Designing an antibody Fv against a bacterial DUF3791 protein

Target, a bacterial DUF3791 domain-containing protein: MSKEGNFLVYCIEKYKSAKHLTGKQVSELFSQYNVWDYIYSCFEALHTTGDNYIVEDIDLYIEARQQQTIA

Starting Fv: VH: QVQLQESGPGLVKPSETLSLTCTVSGGSISGGGYIWTWIRQSPGKGLEWIGHIIVGLPTFYNPSLKSRLTISIDTSKTQFSLKLSSVTAADTAIYYCVRDLGSRGFDIWGQGTMVTVSS VL: DIQMTQSPSSLSASVGDRVTITCQASQDIYKVLNWYQQKPGKAPKLLIYDASSLQTGVPSRFSGSGSGTDFTFTISSLQPEDIATYFCQHGPILRVAFGGGTKVEIK

Structure prediction before any mutation:
Amino acid sequence: MSKEGNFLVYCIEKYKSAKHLTGKQVSELFSQYNVWDYIYSCFEALHTTGDNYIVEDIDLYIEARQQQTIA
Amino acid sequence: QVQLQESGPGLVKPSETLSLTCTVSGGSISGGGYIWTWIRQSPGKGLEWIGHIIVGLPTFYNPSLKSRLTISIDTSKTQFSLKLSSVTAADTAIYYCVRDLGSRGFDIWGQGTMVTVSS
Amino acid sequence: DIQMTQSPSSLSASVGDRVTITCQASQDIYKVLNWYQQKPGKAPKLLIYDASSLQTGVPSRFSGSGSGTDFTFTISSLQPEDIATYFCQHGPILRVAFGGGTKVEIK
Repeated sequence: MSKEGNFLVYCIEKYKSAKHLTGKQVSELFSQYNVWDYIYSCFEALHTTGDNYIVEDIDLYIEARQQQTIA
Repeated sequence: QVQLQESGPGLVKPSETLSLTCTVSGGSISGGGYIWTWIRQSPGKGLEWIGHIIVGLPTFYNPSLKSRLTISIDTSKTQFSLKLSSVTAADTAIYYCVRDLGSRGFDIWGQGTMVTVSS
Repeated sequence: DIQMTQSPSSLSASVGDRVTITCQASQDIYKVLNWYQQKPGKAPKLLIYDASSLQTGVPSRFSGSGSGTDFTFTISSLQPEDIATYFCQHGPILRVAFGGGTKVEIK
């Protein structure tokens, strides 16, 4: 599995744990808002950070996507 | 050997729209892994991140500018653009387009273009 | 939002002096911090990335250190050509932030 793929799995697990969601719920949420593509494109910046930073960054991304849907 | 160059009017009247284009030469803009960014610099606020675009993803804007800001990308012309509406004197600055490599920082900067908001 | 507090805002030193500039982040940013040099009329130039990694072609008198919230940039022996403004920067994710800058002058 690629470094990017390993990191994607890591992000799912950390977000799942932080939000008390199932893996299926996280997977559906990430698909709804293109979070997979975001994490993959931002791998270089994100993979050198830690759990809380990553979870917060994903939250900000989803929030930005939700606001663009309203607009 | 990738180069970035800003273009657009150097003078914009208050309340009008500032429009800038960054032309990327010596490389492709459609490839993944790059974040295409606008930054401005003014004597009052220093360096300020305006926003950025990643091909295939939605744009991201500085919250203080978001209501007036559009960033777009045209991969066929190897360009990305900035529109900032309802400008005031506070928007007077040097505007830079930059390439961002993530953890390796902003590695390629345009020369910058001075934009003055004045009657 | 992440805020970067850079100090001092300006300093004067003699050629050969050791110069130290600091940046403090409002939250843990790990080692995701870069340092830039900007000379008048020019775009900023990247000197250091990932807190301590020296960009290719940058003289070894420049160095960086730190992680978490506290970061230091050092010029070990100030040269006349180092007169510039120096900036720290966190990014490039959704939380891009710049320090206010430090103007370095020769006495």

The site was largely helical, running from about Asn34 to Gln68. At the start, CDR-H2 lay against Tyr38, Tyr61, Ala64, Arg65 and Gln68, CDR-L1 covered Thr49, Gly50 and Tyr53, and CDR-L3 reached both hydrophobic residues and the acidic Glu56 and Asp57.

Binder residues are marked HC (heavy chain) or LC (light chain) and numbered sequentially along each; unmarked residues are the target's. The parent is the best design so far. All structures and outcomes here were computed, and none was measured experimentally.

1. As a result of HC Gly31Ser/Val55Pro/Phe60Ile, predicted affinity fell. The variant could not be placed reliably on the target. Only HC Phe60 had made steady contact, against Tyr61 and Ala64, so losing its ring may have mattered, though the other mutations could have distorted their loops.

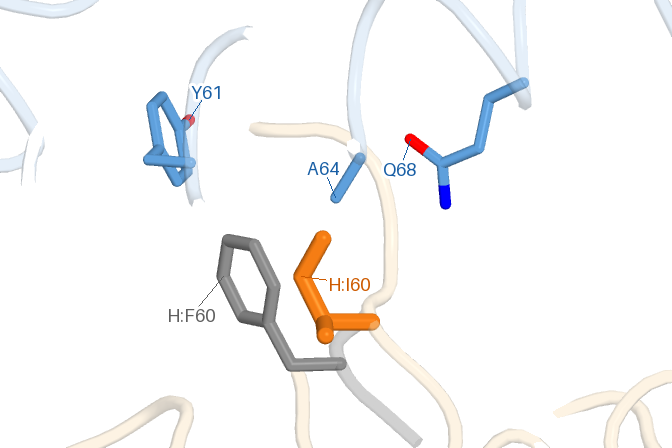
HC Phe60Ile near target Tyr61, Ala64 and Gln68, with the old side chain gray, the new one orange and target residues blue. Each close-up shows one of several predicted models, with close polar atoms joined by dashes; some don't hold up in repeat predictions, and the text doesn't count them.

2. By the model's reckoning, the HC Pro58Ala and LC Ile93Leu variant was a stronger binder, and it became the parent. HC Ala58 rested on Arg65 as the proline had. In CDR-L3, LC Leu93 kept the isoleucine's contact with Tyr38 but not those with Ala45 and Leu46. These contacts did not explain the gain.

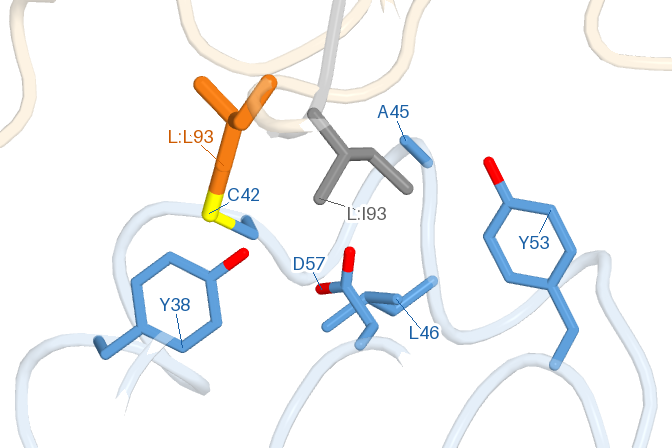
LC Ile93Leu with target Tyr38, Cys42, Ala45 and Leu46.

3. LC Leu93Ala/Leu94Thr gave a likely better binder in the prediction, and both were kept. LC Ala93 only grazed Tyr38 and Cys42. LC Thr94 gave up the leucine's packing on Tyr38 and Tyr61, stayed against Asp57 and Leu60, and added a hydrogen bond to Asp57, while HC Phe60 met Tyr38. A hydroxyl beside a carboxylate plausibly repaid the lost bulk.

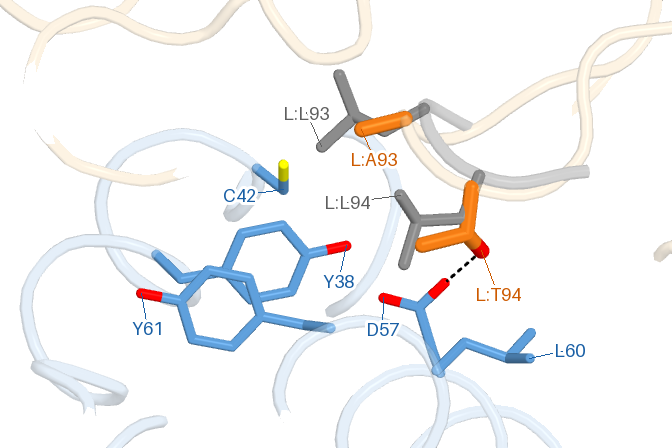
LC Leu94Thr/Leu93Ala with target Tyr38, Cys42, Asp57 and Leu60.

4. Introducing HC Gly56Leu/Leu57Ser and LC Tyr30Phe sharply lowered predicted affinity, leaving no dependable pose. HC Gly56 had skimmed Ile70 and Ala71, HC Leu57 had packed on Asn34 and Asp37, and LC Tyr30 had covered Thr49, Gly50 and Tyr53. Crowding, lost packing or the missing hydroxyl could each have contributed.

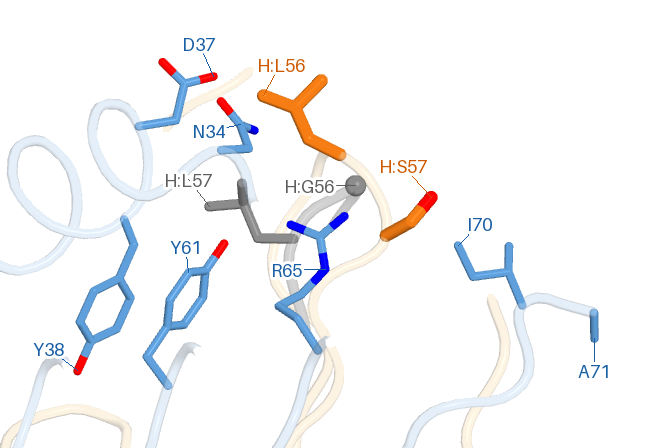
HC Leu57Ser/Gly56Leu with target Asn34, Asp37, Arg65 and Ile70.

5. With HC Ala58Trp/Gly102Asn and LC Tyr30Ile, much predicted affinity was lost, and the binding geometry became uncertain. HC Ala58 had fitted against Tyr61 and Arg65, and HC Gly102 had lain near Ser41, Cys42 and Ala45. Larger residues may not have fitted there, and the LC Tyr30 ring was also gone.

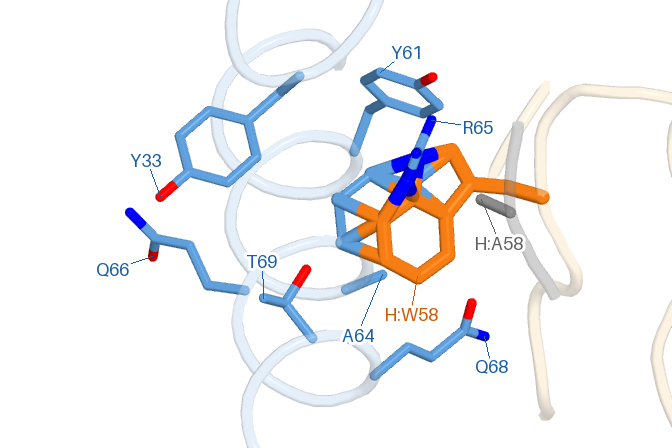
HC Ala58Trp with target Tyr61, Ala64, Arg65 and Gln68.

6. The HC Leu101Ile/Ser103Gly and LC Ala93Leu variant was modelled as a stronger binder and became the parent. Both CDR-H3 positions still made little or no contact. LC Leu93, unlike the alanine or the leucine of variant 2, packed on Cys42, Ala45, Leu46 and Tyr53. LC Thr94 added a backbone hydrogen bond to Asp57 and contact with Tyr61, although LC Arg95 lost its Asp57 salt bridge. Filling the hydrophobic patch probably helped.

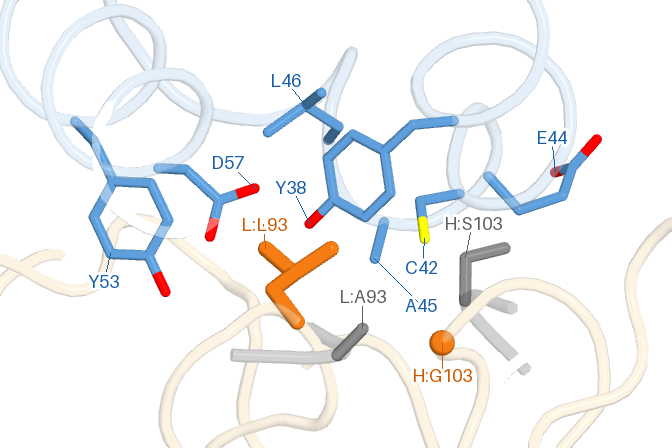
LC Ala93Leu and HC Ser103Gly with target Cys42, Ala45, Leu46 and Tyr53.

7. HC Thr59Gln/Gly103Ile was predicted to make a poorer binder. HC Gln59 kept the backbone hydrogen bond to Gln68 and added packing there, while HC Ile103 lay on Glu44 where the glycine had brushed Ala45. The added contacts left the loss unexplained, though a hydrophobic group is a poor partner for a carboxylate.

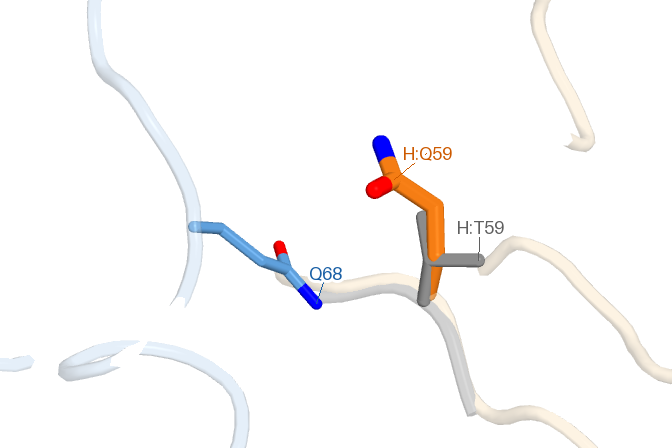
HC Thr59Gln beside target Gln68.

8. Introducing HC Ile35Tyr/Ala58Tyr and LC Thr94Ser greatly reduced computed affinity. The tyrosines added contact, HC Tyr35 with Cys42 and HC Tyr58 with Gln68. LC Ser94, however, lost both hydrogen bonds to Asp57 and most of the threonine's packing. The threonine methyl may have held the hydroxyl in place, or the new rings may have displaced the binder.

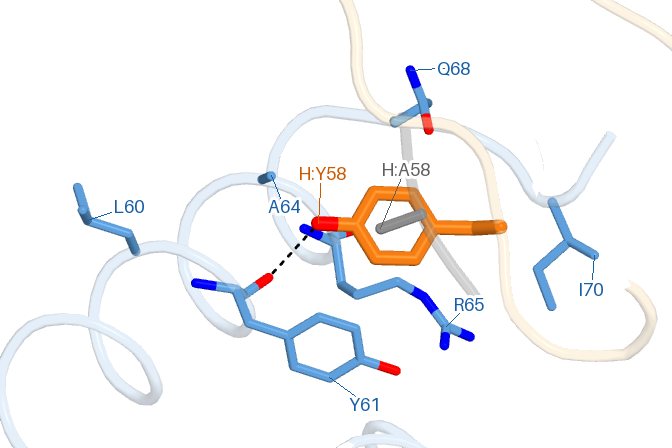
HC Ala58Tyr with target Tyr61, Arg65 and Gln68.

9. As a result of HC Arg104Tyr and LC Asp28Pro/Leu93Ile, predicted affinity dropped steeply. HC Tyr104 lost the arginine's contact with Glu44, a natural partner for a positive charge. LC position 28 stayed marginal. LC Ile93 exchanged Ala45 and Tyr53 for Tyr38, and neighbouring LC Thr94 lost its backbone bond to Asp57, suggesting that the loop had shifted.

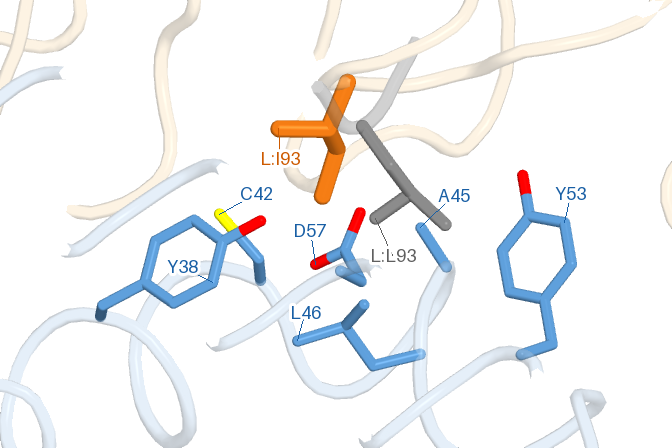
LC Leu93Ile with target Tyr38, Cys42, Ala45, Leu46 and Tyr53.

10. By the model's reckoning, the HC Ile54Leu and LC Val32Ile/Leu93Met variant was a weaker binder. HC Leu54 stayed on Tyr38, LC Ile32 pressed more fully on Thr49, and HC Arg104 gained a salt bridge to Glu44. But LC Met93 left Ala45 and Tyr53 for Tyr38, and the LC Thr94 backbone bond again disappeared. Leucine's shape seemed to suit this patch better.

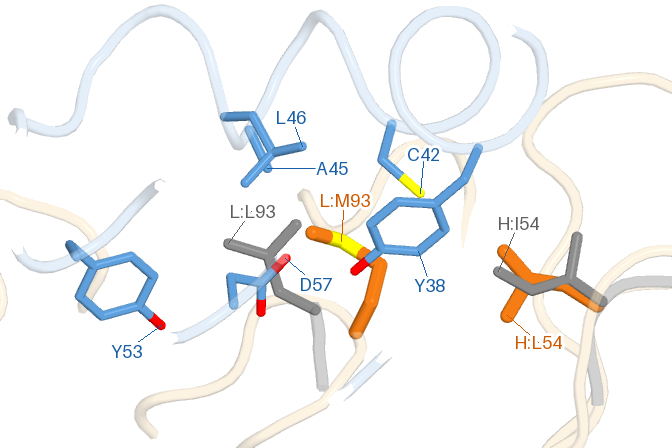
LC Leu93Met and HC Ile54Leu with target Tyr38, Cys42, Leu46 and Tyr53.

11. LC Tyr30Thr/His90Val gave a likely far poorer binder in the prediction. LC Thr30 scarcely reached the Thr49 and Gly50 loop that the tyrosine had covered, and LC Val90 lost the histidine's hydrogen bond and packing with Tyr53. Both short side chains apparently left Tyr53 out of reach, and new packing by LC Pro92 did not compensate.

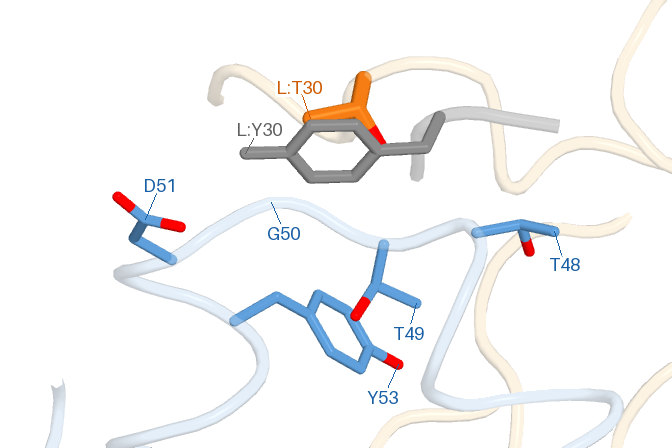
LC Tyr30Thr with target Thr48, Thr49, Gly50 and Tyr53.

12. Introducing HC Gly33Tyr raised predicted affinity, and this variant became the parent. The CDR-H1 glycine had hardly touched Ser41, whereas the tyrosine packed on Tyr40 and Ser41. HC Arg104 also formed a salt bridge with Glu44, and LC Val32 met Ala45. This lone mutation earned the credit, probably by covering unused helix surface.

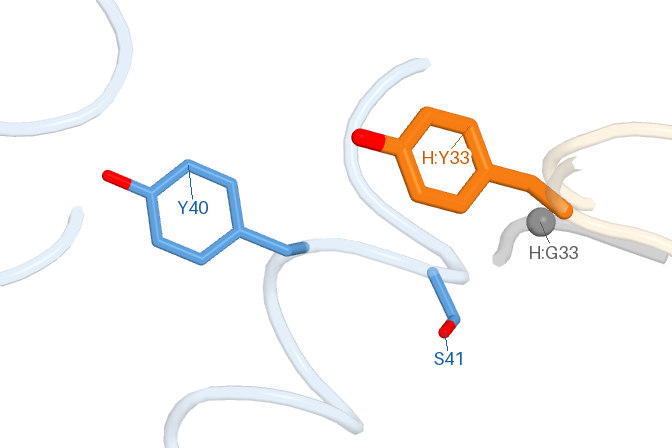
HC Gly33Tyr with target Tyr40 and Ser41.

13. With LC Tyr30Met/Arg95Lys, predicted affinity fell a long way. LC Met30 held Thr49 but lost Gly50 and Tyr53, probably for want of a flat ring. LC Lys95 preserved the Glu56 salt bridge while trading Leu60 for Tyr53, and the bridge from HC Arg104 to Glu44 was lost.

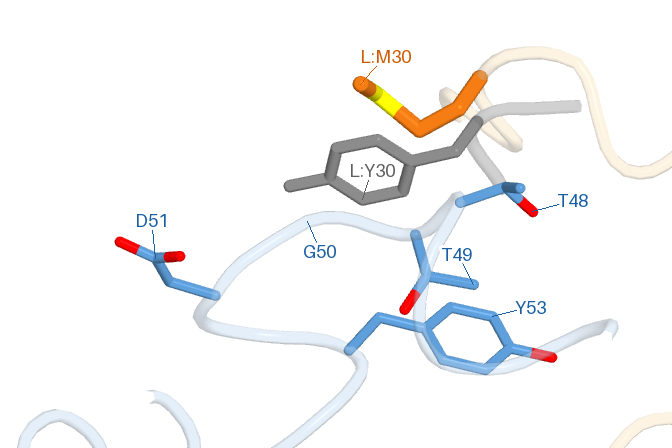
LC Tyr30Met with target Thr49, Gly50 and Tyr53.

14. The HC Gly32Ser/Ile101Glu and LC Pro92Asn variant was modelled as a much weaker binder. None of the original residues had steady target contact. HC Ser32 gained a backbone hydrogen bond to Ser41, HC Glu101 made no lasting contact, and LC Asn92 brushed Leu46, Tyr53 and Asp57. HC Ile54 and HC Leu57 both left Tyr38, suggesting a wider disturbance.

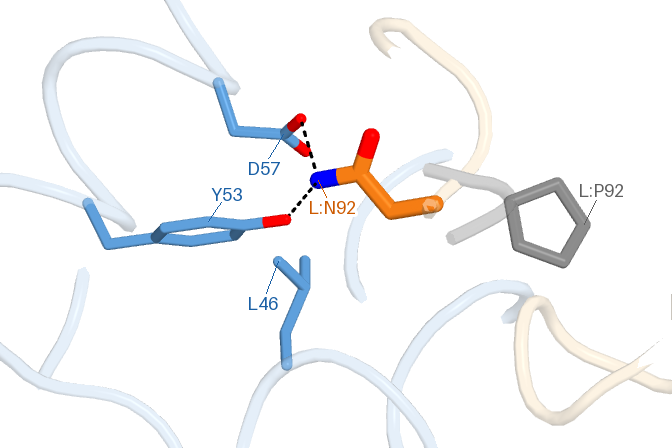
LC Pro92Asn with target Leu46, Tyr53 and Asp57.

15. LC Pro92Asn alone was predicted to make a far poorer binder, so it could have accounted for the previous loss. The asparagine only grazed Thr49 and Asp57. LC Arg95 regained its Asp57 salt bridge, but LC Tyr30 lost Tyr53, LC Val32 lost Ala45 and HC Ala58 lost Arg65. Proline restricts the backbone and probably held CDR-L3 in shape.

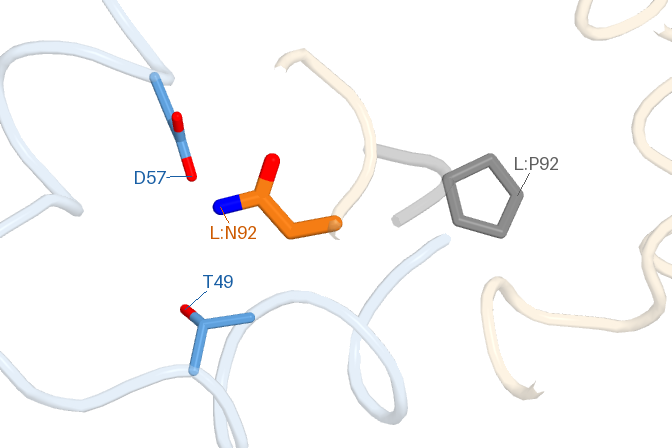
LC Pro92Asn with target Thr49 and Asp57.

16. Introducing HC Ile54Lys and LC Thr94Asp sharply lowered computed affinity, and no convincing pose emerged. A charged residue replaced the isoleucine packed on Tyr38, and a carboxylate replaced the threonine hydrogen-bonded to Asp57. Burying the lysine or bringing like charges together could each have been costly.

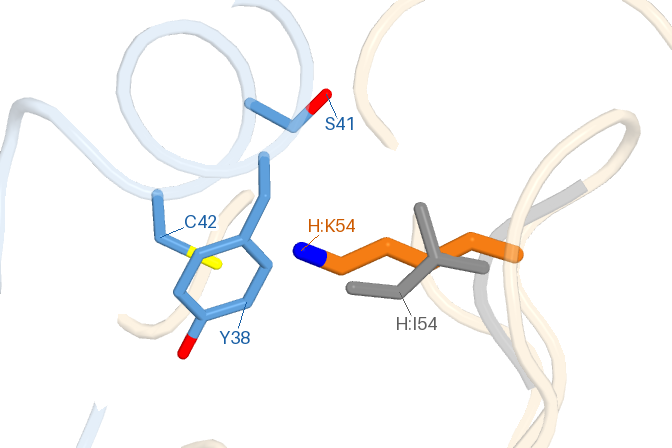
HC Ile54Lys, laid onto the parent's pose, with target Tyr38, Ser41 and Cys42.

17. As a result of HC Thr59Pro and LC His90Met/Leu93Asp, predicted affinity was greatly reduced. HC Pro59, which has no amide hydrogen, lost the backbone bond to Gln68. LC Met90 packed on Tyr53 without the histidine's hydrogen bond. LC Asp93 abandoned the hydrophobic patch and sat close to Asp57, where repulsion would be expected.

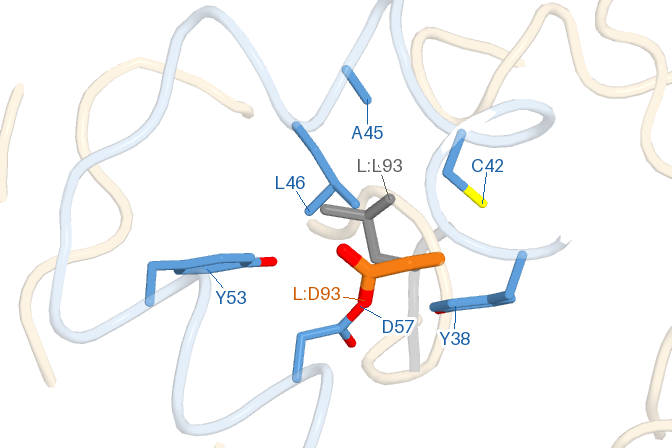
LC Leu93Asp with target Cys42, Leu46, Tyr53 and Asp57.

The best design was variant 12, carrying HC Gly33Tyr/Pro58Ala/Leu101Ile/Ser103Gly and LC Ile93Leu/Leu94Thr. It was predicted to bind far better than the starting Fv, with a confidently modelled interface.

Final Fv: VH: QVQLQESGPGLVKPSETLSLTCTVSGGSISGGYYIWTWIRQSPGKGLEWIGHIIVGLATFYNPSLKSRLTISIDTSKTQFSLKLSSVTAADTAIYYCVRDIGGRGFDIWGQGTMVTVSS VL: DIQMTQSPSSLSASVGDRVTITCQASQDIYKVLNWYQQKPGKAPKLLIYDASSLQTGVPSRFSGSGSGTDFTFTISSLQPEDIATYFCQHGPLTRVAFGGGTKVEIK

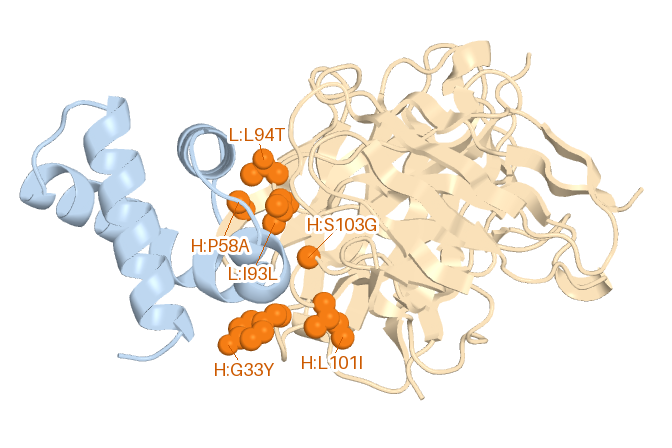
The final complex, with the target pale blue, the binder pale orange and side chains that differ from the start as orange spheres.

The predictions favored a closely fitted CDR-L3, with LC Leu93 on Cys42, Ala45, Leu46 and Tyr53, LC Thr94 hydrogen-bonded to Asp57, and LC Arg95 paired with Glu56. Around Tyr53 they favored the LC Tyr30 ring and the hydrogen-bonding LC His90. On the heavy chain they favored an aromatic at 33 over Tyr40 and Ser41, hydrophobic residues at 54 and 57 against Tyr38, a small residue at 58, Phe60 on Tyr61 and Ala64, a backbone at 59 able to bond to Gln68, and a positive charge at 104 for Glu44.

They disfavored acids near Asp57, charge against Tyr38, bulk at HC 58 or 103, and replacement of LC Pro92. Only HC Gly33Tyr and LC Pro92Asn were tested alone, so the other preferences remained inferences from combined mutations.